# Fitting a minibinder to human RGS16

This site on human Regulator of G-protein signaling 16 (RGS16) poses a problem of charge and water. Its helices and loops mix acidic, basic and polar side chains with a few hydrophobic ones, and a binder must compensate for the water it strips from any polar group it buries.

Target sequence: MCRTLAAFPTTCLERAKEFKTRLGIFLHKSELGCDTGSTGKFEWGSKHSKENRNFSEDVLGWRESFDLLLSSKNGVAAFHAFLKTEFSEENLEFWLACEEFKKIRSATKLASRAHQIFEEFICSEAPKEVNIDHETHELTRMNLQTATATCFDAAQGKTRTLMEKDSYPRFLKSPAYRDLAAQASAASATLSSCSLDEPSHT

Starting minibinder, 88 residues: NEEEEEEALRRFFRELRRELARSGDPRAYEIAYRFLSGMSDDELIEFLRRHGVPPASDSEESKERFLEKVKRLIDVIYYQYLVMKEQQ

Folding the sequences together gives this model.
């Protein structure tokens, strides 16, 4: 016998009813206090020397692939700042924590760090809880029992895919990125125009 | 003030998205979107004020900026619905 998905519509309806109930409770409970906090302002340095060329090529590469954005220290910083404007920077922070986690070689330190990451990003009511589905959440909880370097791979992959398909396109359309890309394009065009003068027809 | 508005907005929408993601069901995102986007501007301001998220001030300019931020954050929920629906 195969378990059919014929009950899928009923299950979805029951989940929708549960979500409306939990959503109502959540919206009611969100009246609890405001915390105040102040943080320093982040400034892009405009004083730069020969690194302008490398930075310009870096910036233009960010729109070519999400991998290029994530492999660039400046790209991660810019994307992190963007995610803060949407209140979703925990997704990137989790992804980065998982990248560093995989480099741990000591089994004791790996197990300890795994529990820290779980409590910070995965655990119910974690301060930086990432947006993953229940199945991935449960898989990660189970994997923690034998904390290997791969125990967060599913959650990390889901979080990366969410950012790549959701936040990354909006980052590329953001004024902050468009301004950087325009500056990078102008710098690149200046360097390229040294050898050929080809005026626009009009 | 604007810093308190920012933190209150952050808390509200992160908690909302947390609950939606825990579901794993795109319909929860759609329900949340329809609920929030179905309010008039005045209803939305009053709703958020009751939930500890008032605009920085009662000036019309402050309310307009507040609504622009809120509506952008609501639209992110719809975008997330579309992403989740396509993956499922």
């Amino acid at each position: 016998m195969c378990r059919t998905l014929a009950a899928f519509p009923t299950t979805c309806l029951e989940r929708a009813k549960e979500f409306k109930t939990r959503l109502g409770i959540f919206l009611h409970k969100s009246e609890l206090g405001c915390d105040t906090g102040s943080t320093g302002k982040f400034e892009w340095g405009s004083k730069h020397s020969k690194e302008n060329r490398n930075f310009s090529e870096d910036v233009l590469g960010w729109r070519e692939s999400f991998d290029l954005l994530l492999s660039s220290k400046n790209g991660v910083a810019a994307f992190h700042a963007f995610l803060k404007t949407e209140f979703s920077e925990e997704n990137l922070e989790f992804w980065l924590a998982c990248e560093e986690f995989k480099k741990i070689r000591s089994a004791t330190k790996l197990a300890s760090r795994a529990h820290q990451i779980f409590e910070e990003f995965i655990c119910s009511e974690a301060p930086k809880e990432v947006n993953i589905d229940h199945e991935t959440h449960e898989l990660t909880r189970m994997n923690l029992q034998t904390a290997t370097a791969t125990c967060f791979d599913a959650a990390q992959g889901k979080t990366r895919t969410l950012m790549e398909k959701d936040s990354y396109p909006r980052f590329l359309k953001s004024p902050a990125y468009r301004d950087l890309a325009a500056q990078a394009s102008a710098a690149s065009a200046t360097l390229s125009s040294c050898s050929l003068d080809e005026p626009s027809h009009t | 003030n604007e810093e308190e508005e920012e933190e209150a907005l952050r808390r509200f929408f992160r908690e909302l998205r947390r609950e939606l993601a825990r579901s794993g069901d795109p319909r929860a995102y759609e329900i949340a979107y329809r609920f929030l986007s179905g309010m008039s501007d005045d209803e939305l301001i009053e709703f958020l004020r009751r939930h500890g998220v008032p605009p920085a001030s009662d000036s019309e300019e402050s309310k307009e900026r507040f609504l622009e931020k809120v509506k952008r954050l609501i639209d992110v929920i719809y975008y997330q619905y579309l992403v989740m629906k396509e993956q499922q």

Every structure and binding outcome here comes from computation, with no measurement behind it. In each round, a script makes mutations in the incumbent, the best binder so far, and the variant is compared with it.

## Round 1

Problem: What does p.Glu3His/p.Ala32Val/p.Leu73Trp do?

Solution: Predicted affinity decreases sharply, so the starting design stays. Binder Leu73, on helix 4, rests against target Glu86 and Phe87, while the other mutated positions lack lasting contacts. Tryptophan may be too bulky there, but the variant cannot be placed reliably, leaving the cause open.

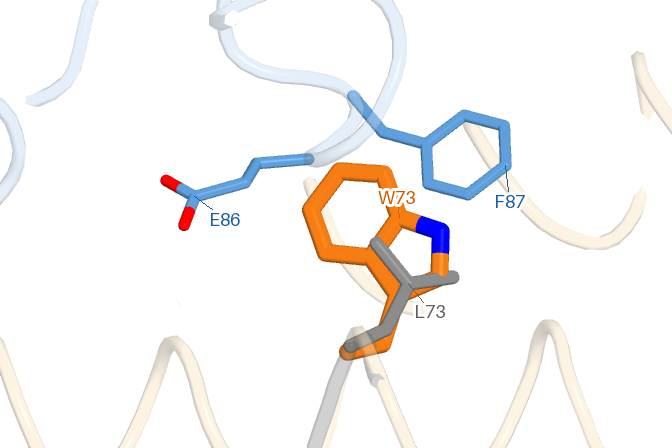
Binder p.Leu73Trp with target Glu86 and Phe87; close-ups show old side chains gray, new ones orange and target residues blue. Only one of the repeated predictions is pictured each time, with dashes for its possible hydrogen bonds; the text counts only contacts that most of the models share.

## Round 2

Problem: How does p.Leu9Met/p.Met39Leu/p.Gln80Arg fare?

Solution: It comes out far ahead in the prediction and becomes the incumbent. On helix 4, binder Gln80 hydrogen-bonds to target Asp166. The longer, positive arginine forms a salt bridge instead and also reaches target Asn131 and Leu162, plausibly explaining the gain, though its effect is not isolated. Binder Met9 keeps leucine's contact with target Phe87, and binder Leu39 lies uninvolved in a loop.

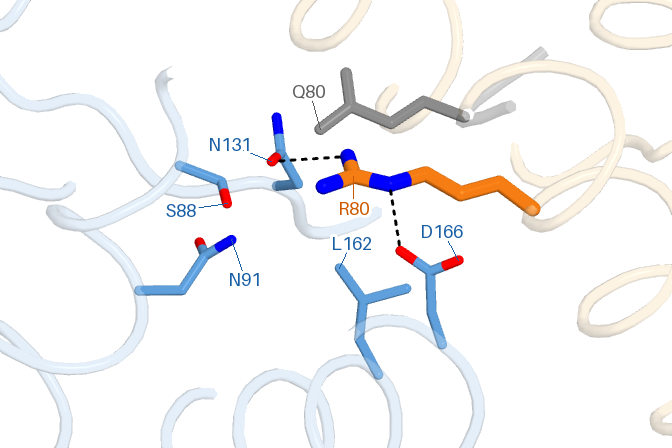
Binder p.Gln80Arg with target Asn131, Leu162 and Asp166.

## Round 3

Problem: What follows from p.Ser23Thr/p.Arg72Tyr/p.Leu73Met?

Solution: Predicted affinity increases, and these mutations carry forward. On helix 4, Tyr72 lies against target Glu86 and hydrogen-bonds to it, where arginine has no regular partner. Binder Met73 still covers target Glu86 and Phe87, binder Lys69 gains contacts with target Thr85 and Phe87, and binder Thr23 stays clear. Fuller coverage of this patch probably helps.

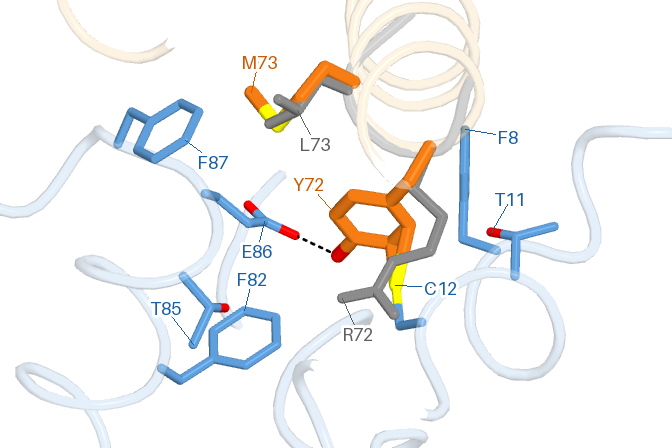
Binder p.Arg72Tyr/p.Leu73Met with target Thr85, Glu86 and Phe87.

## Round 4

Problem: Does p.Arg14Gln/p.Phe47Tyr/p.Val76Arg alter the prediction?

Solution: Predicted affinity is about unchanged, and the incumbent stays. On helix 1, Gln14 trades arginine's salt bridge with target Glu90 for a hydrogen bond to the target's Phe87 backbone. As the binder shifts, its Tyr47 meets the target's N-terminal region, and its Arg76 lies near the like-charged target Arg170. Gains and losses may cancel.

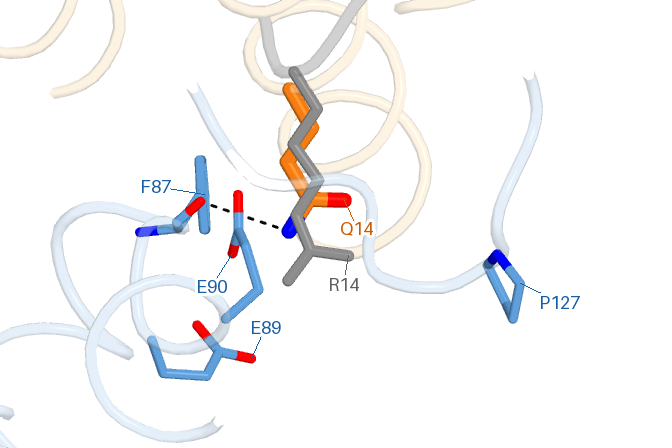
Binder p.Arg14Gln with target Phe87, Glu89 and Glu90.

## Round 5

Problem: Where does p.Glu6Leu/p.Arg17Pro/p.Met73Asn land?

Solution: It comes out about level in the prediction and is not kept. Proline on helix 1 removes the hydrogen bonds from binder Arg17 to the target backbone at Glu86 and Phe87. Binder Leu6 and Asn73 still touch target Phe87. The contacts do not explain why a helix-breaking residue is tolerated.

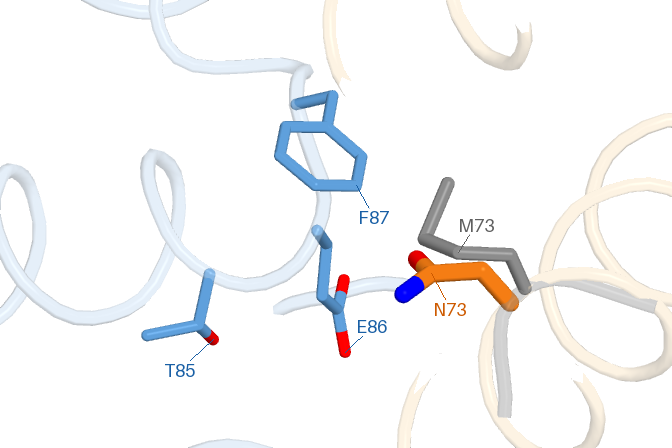
Binder p.Met73Asn with target Thr85, Glu86 and Phe87.

## Round 6

Problem: What is expected of p.Tyr72Leu/p.Tyr78Arg/p.Val83Glu, all on helix 4?

Solution: The variant is expected to be a much weaker binder and is dropped. In the incumbent, Tyr72 hydrogen-bonds to target Glu86, and Val83 nestles against target Lys165 and Asp166. Leucine lacks the hydroxyl, and glutamate might repel that aspartate, but no trustworthy placement emerges to check either idea.

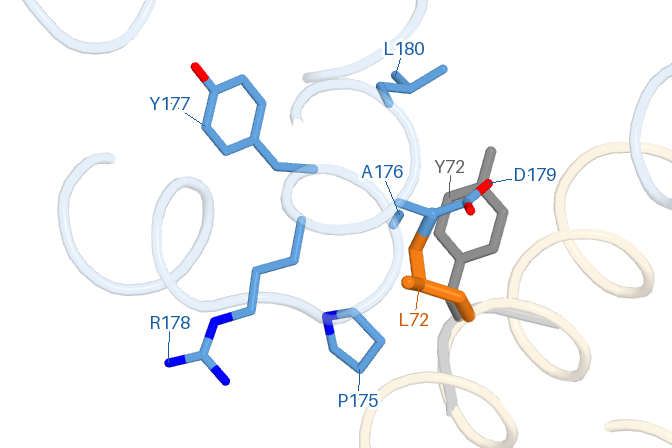
Binder p.Tyr72Leu with target residues Pro175 through Leu180.

## Round 7

Problem: How does p.Lys69Ile/p.Asp75Glu/p.Tyr79Asp, on helix 4, compare?

Solution: Predicted affinity is lower, so the incumbent holds. Binder Ile69 touches target Leu27, Leu32 and Phe87 but cannot donate lysine's hydrogen bond to the target's Thr85 backbone. Binder Asp79 exchanges tyrosine's packing for a salt bridge with target Arg170, close to the like-charged target Asp166. The lost hydrogen bond may matter, although the whole binder also moves.

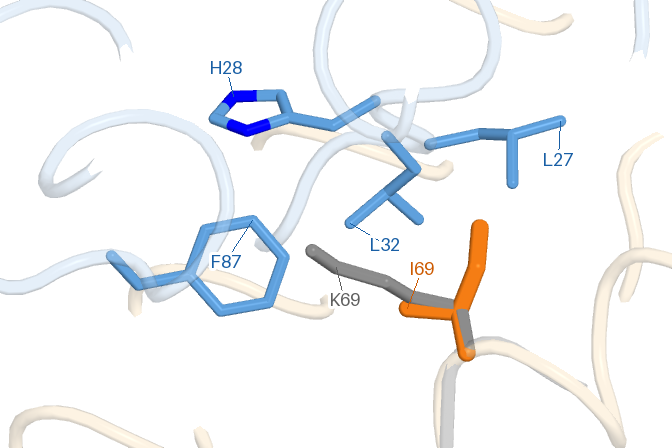
Binder p.Lys69Ile with target Leu27, Leu32 and Phe87.

## Round 8

Problem: What happens with p.Met9Leu/p.Ala32Val/p.Tyr72Arg?

Solution: These mutations are expected to reduce affinity and are discarded. Binder Arg72 merely grazes target Thr85, giving up tyrosine's hold on target Glu86, and neighbouring binder Lys69 loses its contacts too. Binder Leu9 still meets target Phe87, and binder Val32 reaches target Phe19. Mirroring round 3, this suggests a preference for tyrosine at 72.

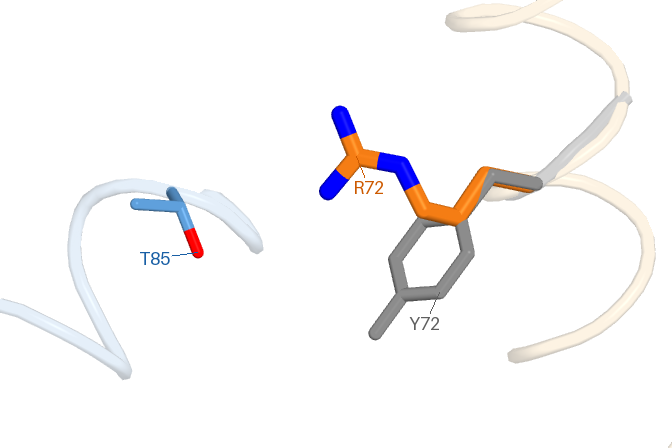
Binder p.Tyr72Arg with target Thr85.

## Round 9

Problem: What does p.Met73Ala/p.Asp75Arg/p.Arg80Glu, on helix 4, bring?

Solution: It comes out far behind in the prediction and is set aside. No dependable arrangement is found, so any explanation is tentative. Glutamate at binder position 80 would turn attraction to target Asp166 into repulsion, and alanine offers target Glu86 and Phe87 less surface than methionine.

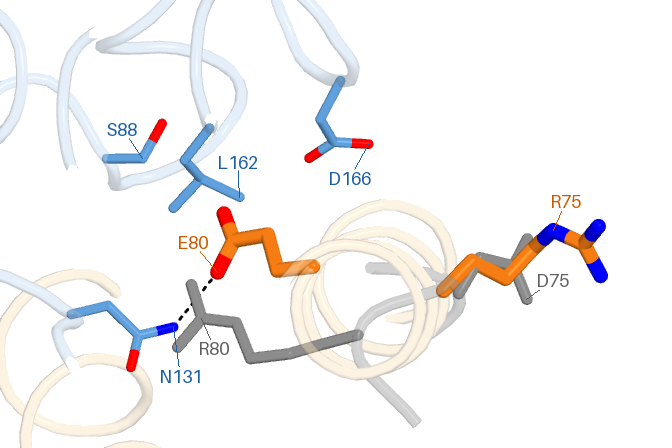
Binder p.Asp75Arg/p.Arg80Glu with target Asn131, Leu162 and Asp166.

## Round 10

Problem: How does the design respond to p.Arg10Val/p.Tyr33Gln/p.Met73Asn?

Solution: Predicted affinity decreases, leaving the incumbent in place. On helix 1, Val10 still touches target Phe87 but loses arginine's salt bridge to target Glu89 and hydrogen bond to the target's Lys84 backbone. Binder Asn73 leaves target Glu86 and bonds to the target's Thr85 backbone. Since round 5 tolerates that asparagine, losing the arginine seems the likelier cost.

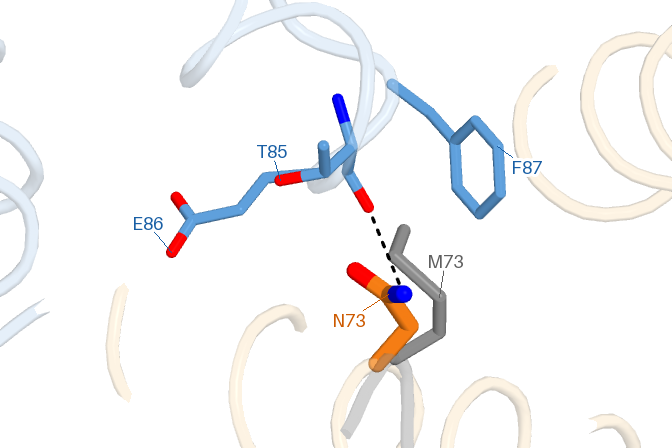
Binder p.Met73Asn with target Thr85, Glu86 and Phe87.

## Round 11

Problem: What is the effect of p.Arg10Phe/p.Lys69Asp/p.Asp75Tyr?

Solution: Predicted affinity is far lower, and nothing carries forward. The incumbent's Arg10 and Lys69 donate hydrogen bonds to the target backbone at Lys84 and Thr85, which neither replacement side chain can do. Removing positive charge near target glutamates may also hurt, though the new contacts are too uncertain to read.

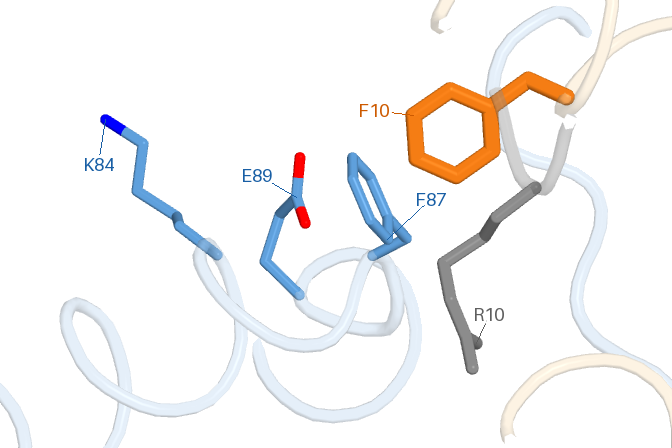
Binder p.Arg10Phe with target Lys84, Phe87 and Glu89.

## Round 12

Problem: How does p.Glu6Tyr/p.Tyr72Leu/p.Tyr78Val perform?

Solution: It is expected to reduce affinity greatly and is rejected. The incumbent's Glu6 touches target Phe87 and its Tyr72 bonds to target Glu86, whereas the variant has no reliable position. As in round 6, both tyrosines change together. Binder Tyr78, despite lacking a target partner, could matter by supporting the fold.

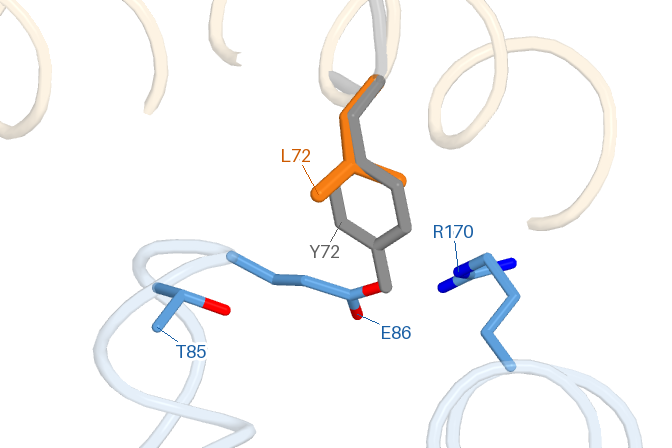
Binder p.Tyr72Leu with target Thr85, Glu86 and Arg170.

## Round 13

Problem: What results from p.Asp25Asn/p.Val76Arg/p.Tyr79Asp?

Solution: The variant is expected to be a stronger binder and becomes the incumbent. On helix 4, Asp79 replaces tyrosine's packing with a salt bridge to target Arg170, while binder Arg76, like valine, leans on that arginine. Each also has a like charge nearby, target Asp166 and Arg170 respectively. The binder's loop residue Asn25 has no partner. Neither helix mutation accompanies a gain in rounds 4 or 7, so their opposite charges, a turn apart, may work as a pair.

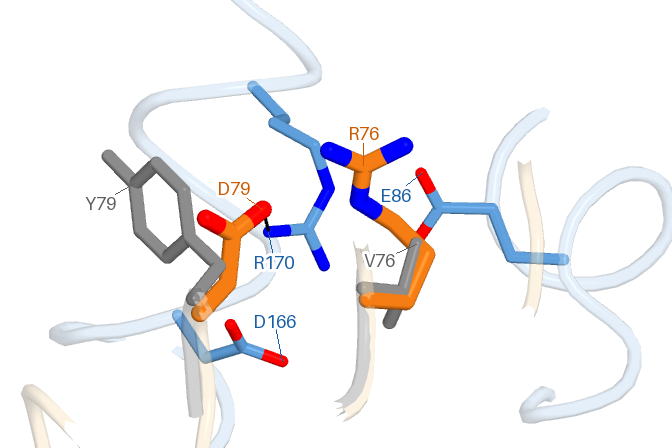
Binder p.Val76Arg/p.Tyr79Asp with target Glu86, Asp166 and Arg170.

## Round 14

Problem: Where does p.Leu16Tyr/p.Ala21Tyr/p.Met73Tyr leave the design?

Solution: Predicted affinity decreases steeply, so the incumbent remains. On helix 1, Tyr21 extends alanine's contact with target Asn131 to Ile132 and Asp133, while binder Tyr16 finds no partner. However, binder Tyr73 loses target Glu86, and binder Arg18 loses its salt bridge to target Glu129. The large rings may push the binder out of register.

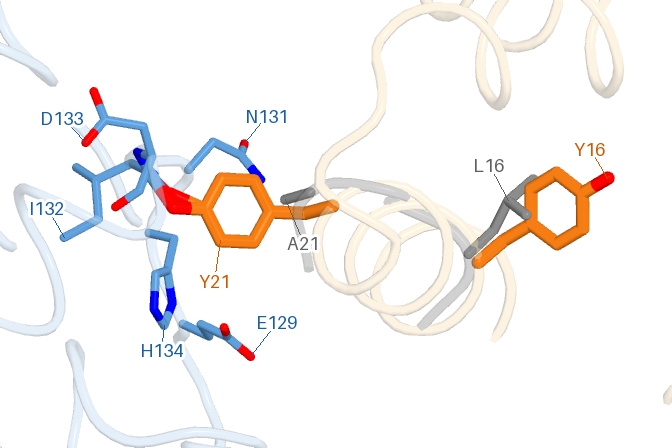
Binder p.Leu16Tyr/p.Ala21Tyr with target Asn131, Ile132 and Asp133.

## Round 15

Problem: What comes of p.Glu7Gln/p.Arg18Val/p.His51Thr?

Solution: Predicted affinity is much the same, and the incumbent stands. On helix 1, Val18 still touches target Glu129 but cannot form arginine's salt bridge. That bridge may be dispensable, or offset by new hydrogen bonds from binder Glu6 to the target backbone at Ser38 and Thr39.

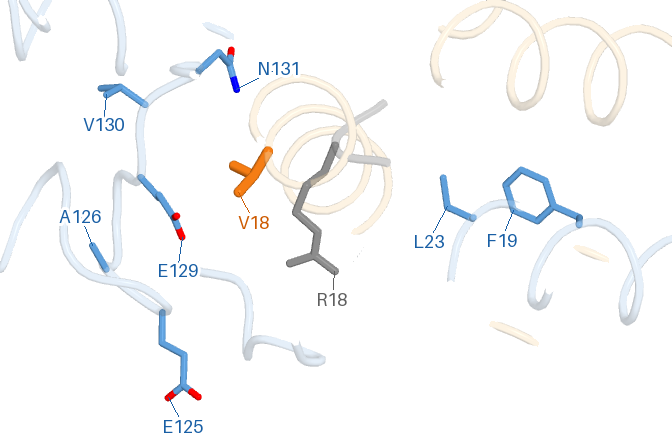
Binder p.Arg18Val with target Glu125, Glu129 and Asn131.

## Round 16

Problem: How does p.Ala21Leu/p.Ile31Leu/p.Lys69Tyr turn out?

Solution: It comes out far behind in the prediction and is not retained. Binder Leu21 adds contact with target Ile132. Binder Tyr69 keeps lysine's partners and adds target Pro9, Cys12 and Arg15. Yet the binder shifts, and its Arg22 loses a backbone hydrogen bond with target His134. Extra bulk may be responsible, but the contacts do not explain so large a drop.

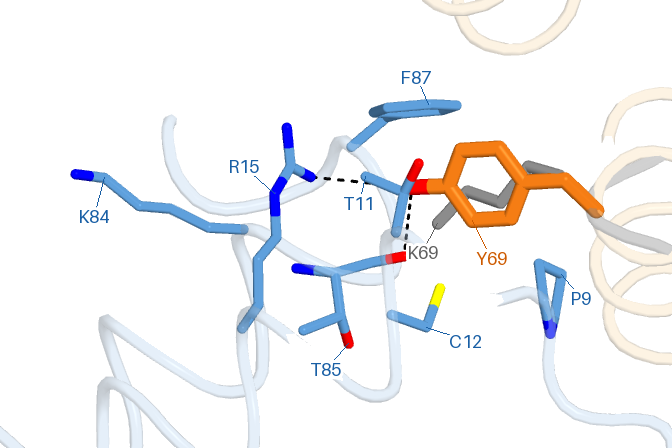
Binder p.Lys69Tyr with target Pro9, Cys12, Arg15, Thr85 and Phe87.

## Round 17

Problem: What is predicted for p.Glu6Phe/p.Arg22Asn/p.Arg80Leu?

Solution: Predicted affinity is lower, and the incumbent is kept. Binder Leu80 touches target Asp166 without arginine's salt bridge or its hydrogen bond to target Asn131. On helix 1, Asn22 forfeits the salt bridge to target Glu129, while binder Phe6 stays against target Phe87. The lost charge pairs are a likely cause.

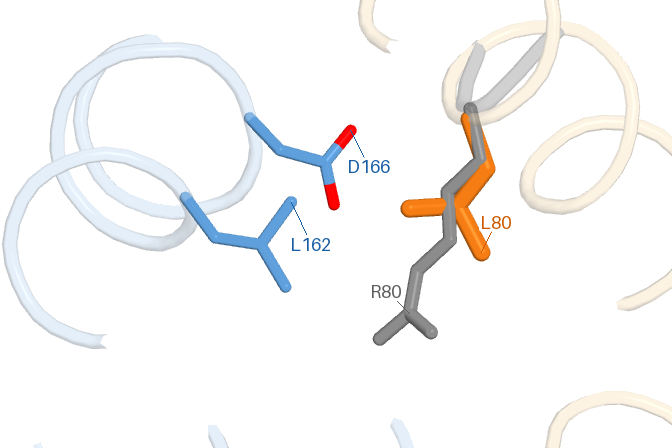
Binder p.Arg80Leu with target Leu162 and Asp166.

## Round 18

Problem: How does p.Glu15Ser/p.Glu19Leu/p.Arg27Glu compare?

Solution: It comes out roughly even in the prediction and is not adopted. These binder positions, on helices 1 and 2, have no persistent target contacts before or after, which probably explains the indifference.

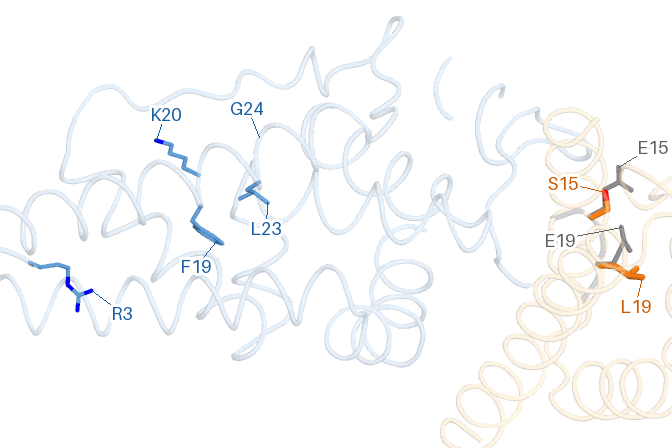
Binder p.Glu15Ser/p.Glu19Leu with target Phe19, Lys20 and Leu23.

## What this target wants

The best design is the round 13 variant, whose predicted affinity is far higher than the start's and whose interface is modelled with confidence. It carries p.Leu9Met/p.Ser23Thr/p.Asp25Asn/p.Met39Leu/p.Arg72Tyr/p.Leu73Met/p.Val76Arg/p.Tyr79Asp/p.Gln80Arg.

Final sequence: NEEEEEEAMRRFFRELRRELARTGNPRAYEIAYRFLSGLSDDELIEFLRRHGVPPASDSEESKERFLEKVKYMIDRIYDRYLVMKEQQ

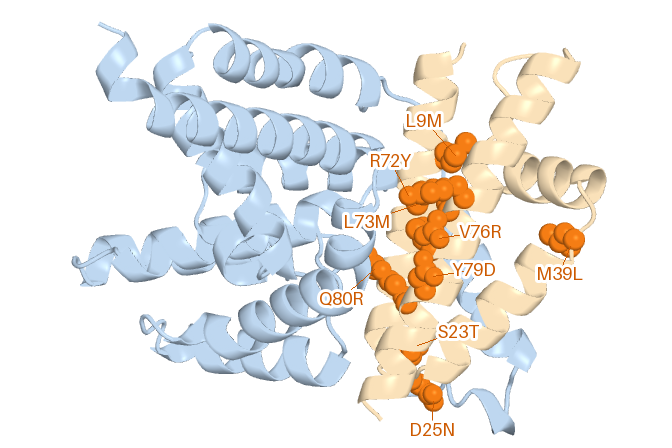
The final complex, with the target pale blue, the binder pale orange and side chains that differ from the start as orange spheres.

Because mutations always come in groups, individual preferences remain inferences. The predictions favor surrounding target Phe87 with binder helices 1 and 4, using flexible Met9 and Met73 and the long side chains of Arg10, Arg14 and Lys69. They also favor donors and positive charges facing the target's acids and backbone: binder Arg10 at target Glu89, binder Arg22 at target Glu129, binder Lys69 at target Thr85, binder Tyr72 at target Glu86 and binder Arg80 at target Asp166. Beside target Arg170, they favor binder Arg76 and Asp79 together.

The predictions disfavor combinations that put aromatic rings at binder position 73, enlarge its Ala21, replace its Tyr72 or Tyr78, or place acids at its positions 69, 80 or 83. Added contacts appear to be of little use when they displace the binder from these partners.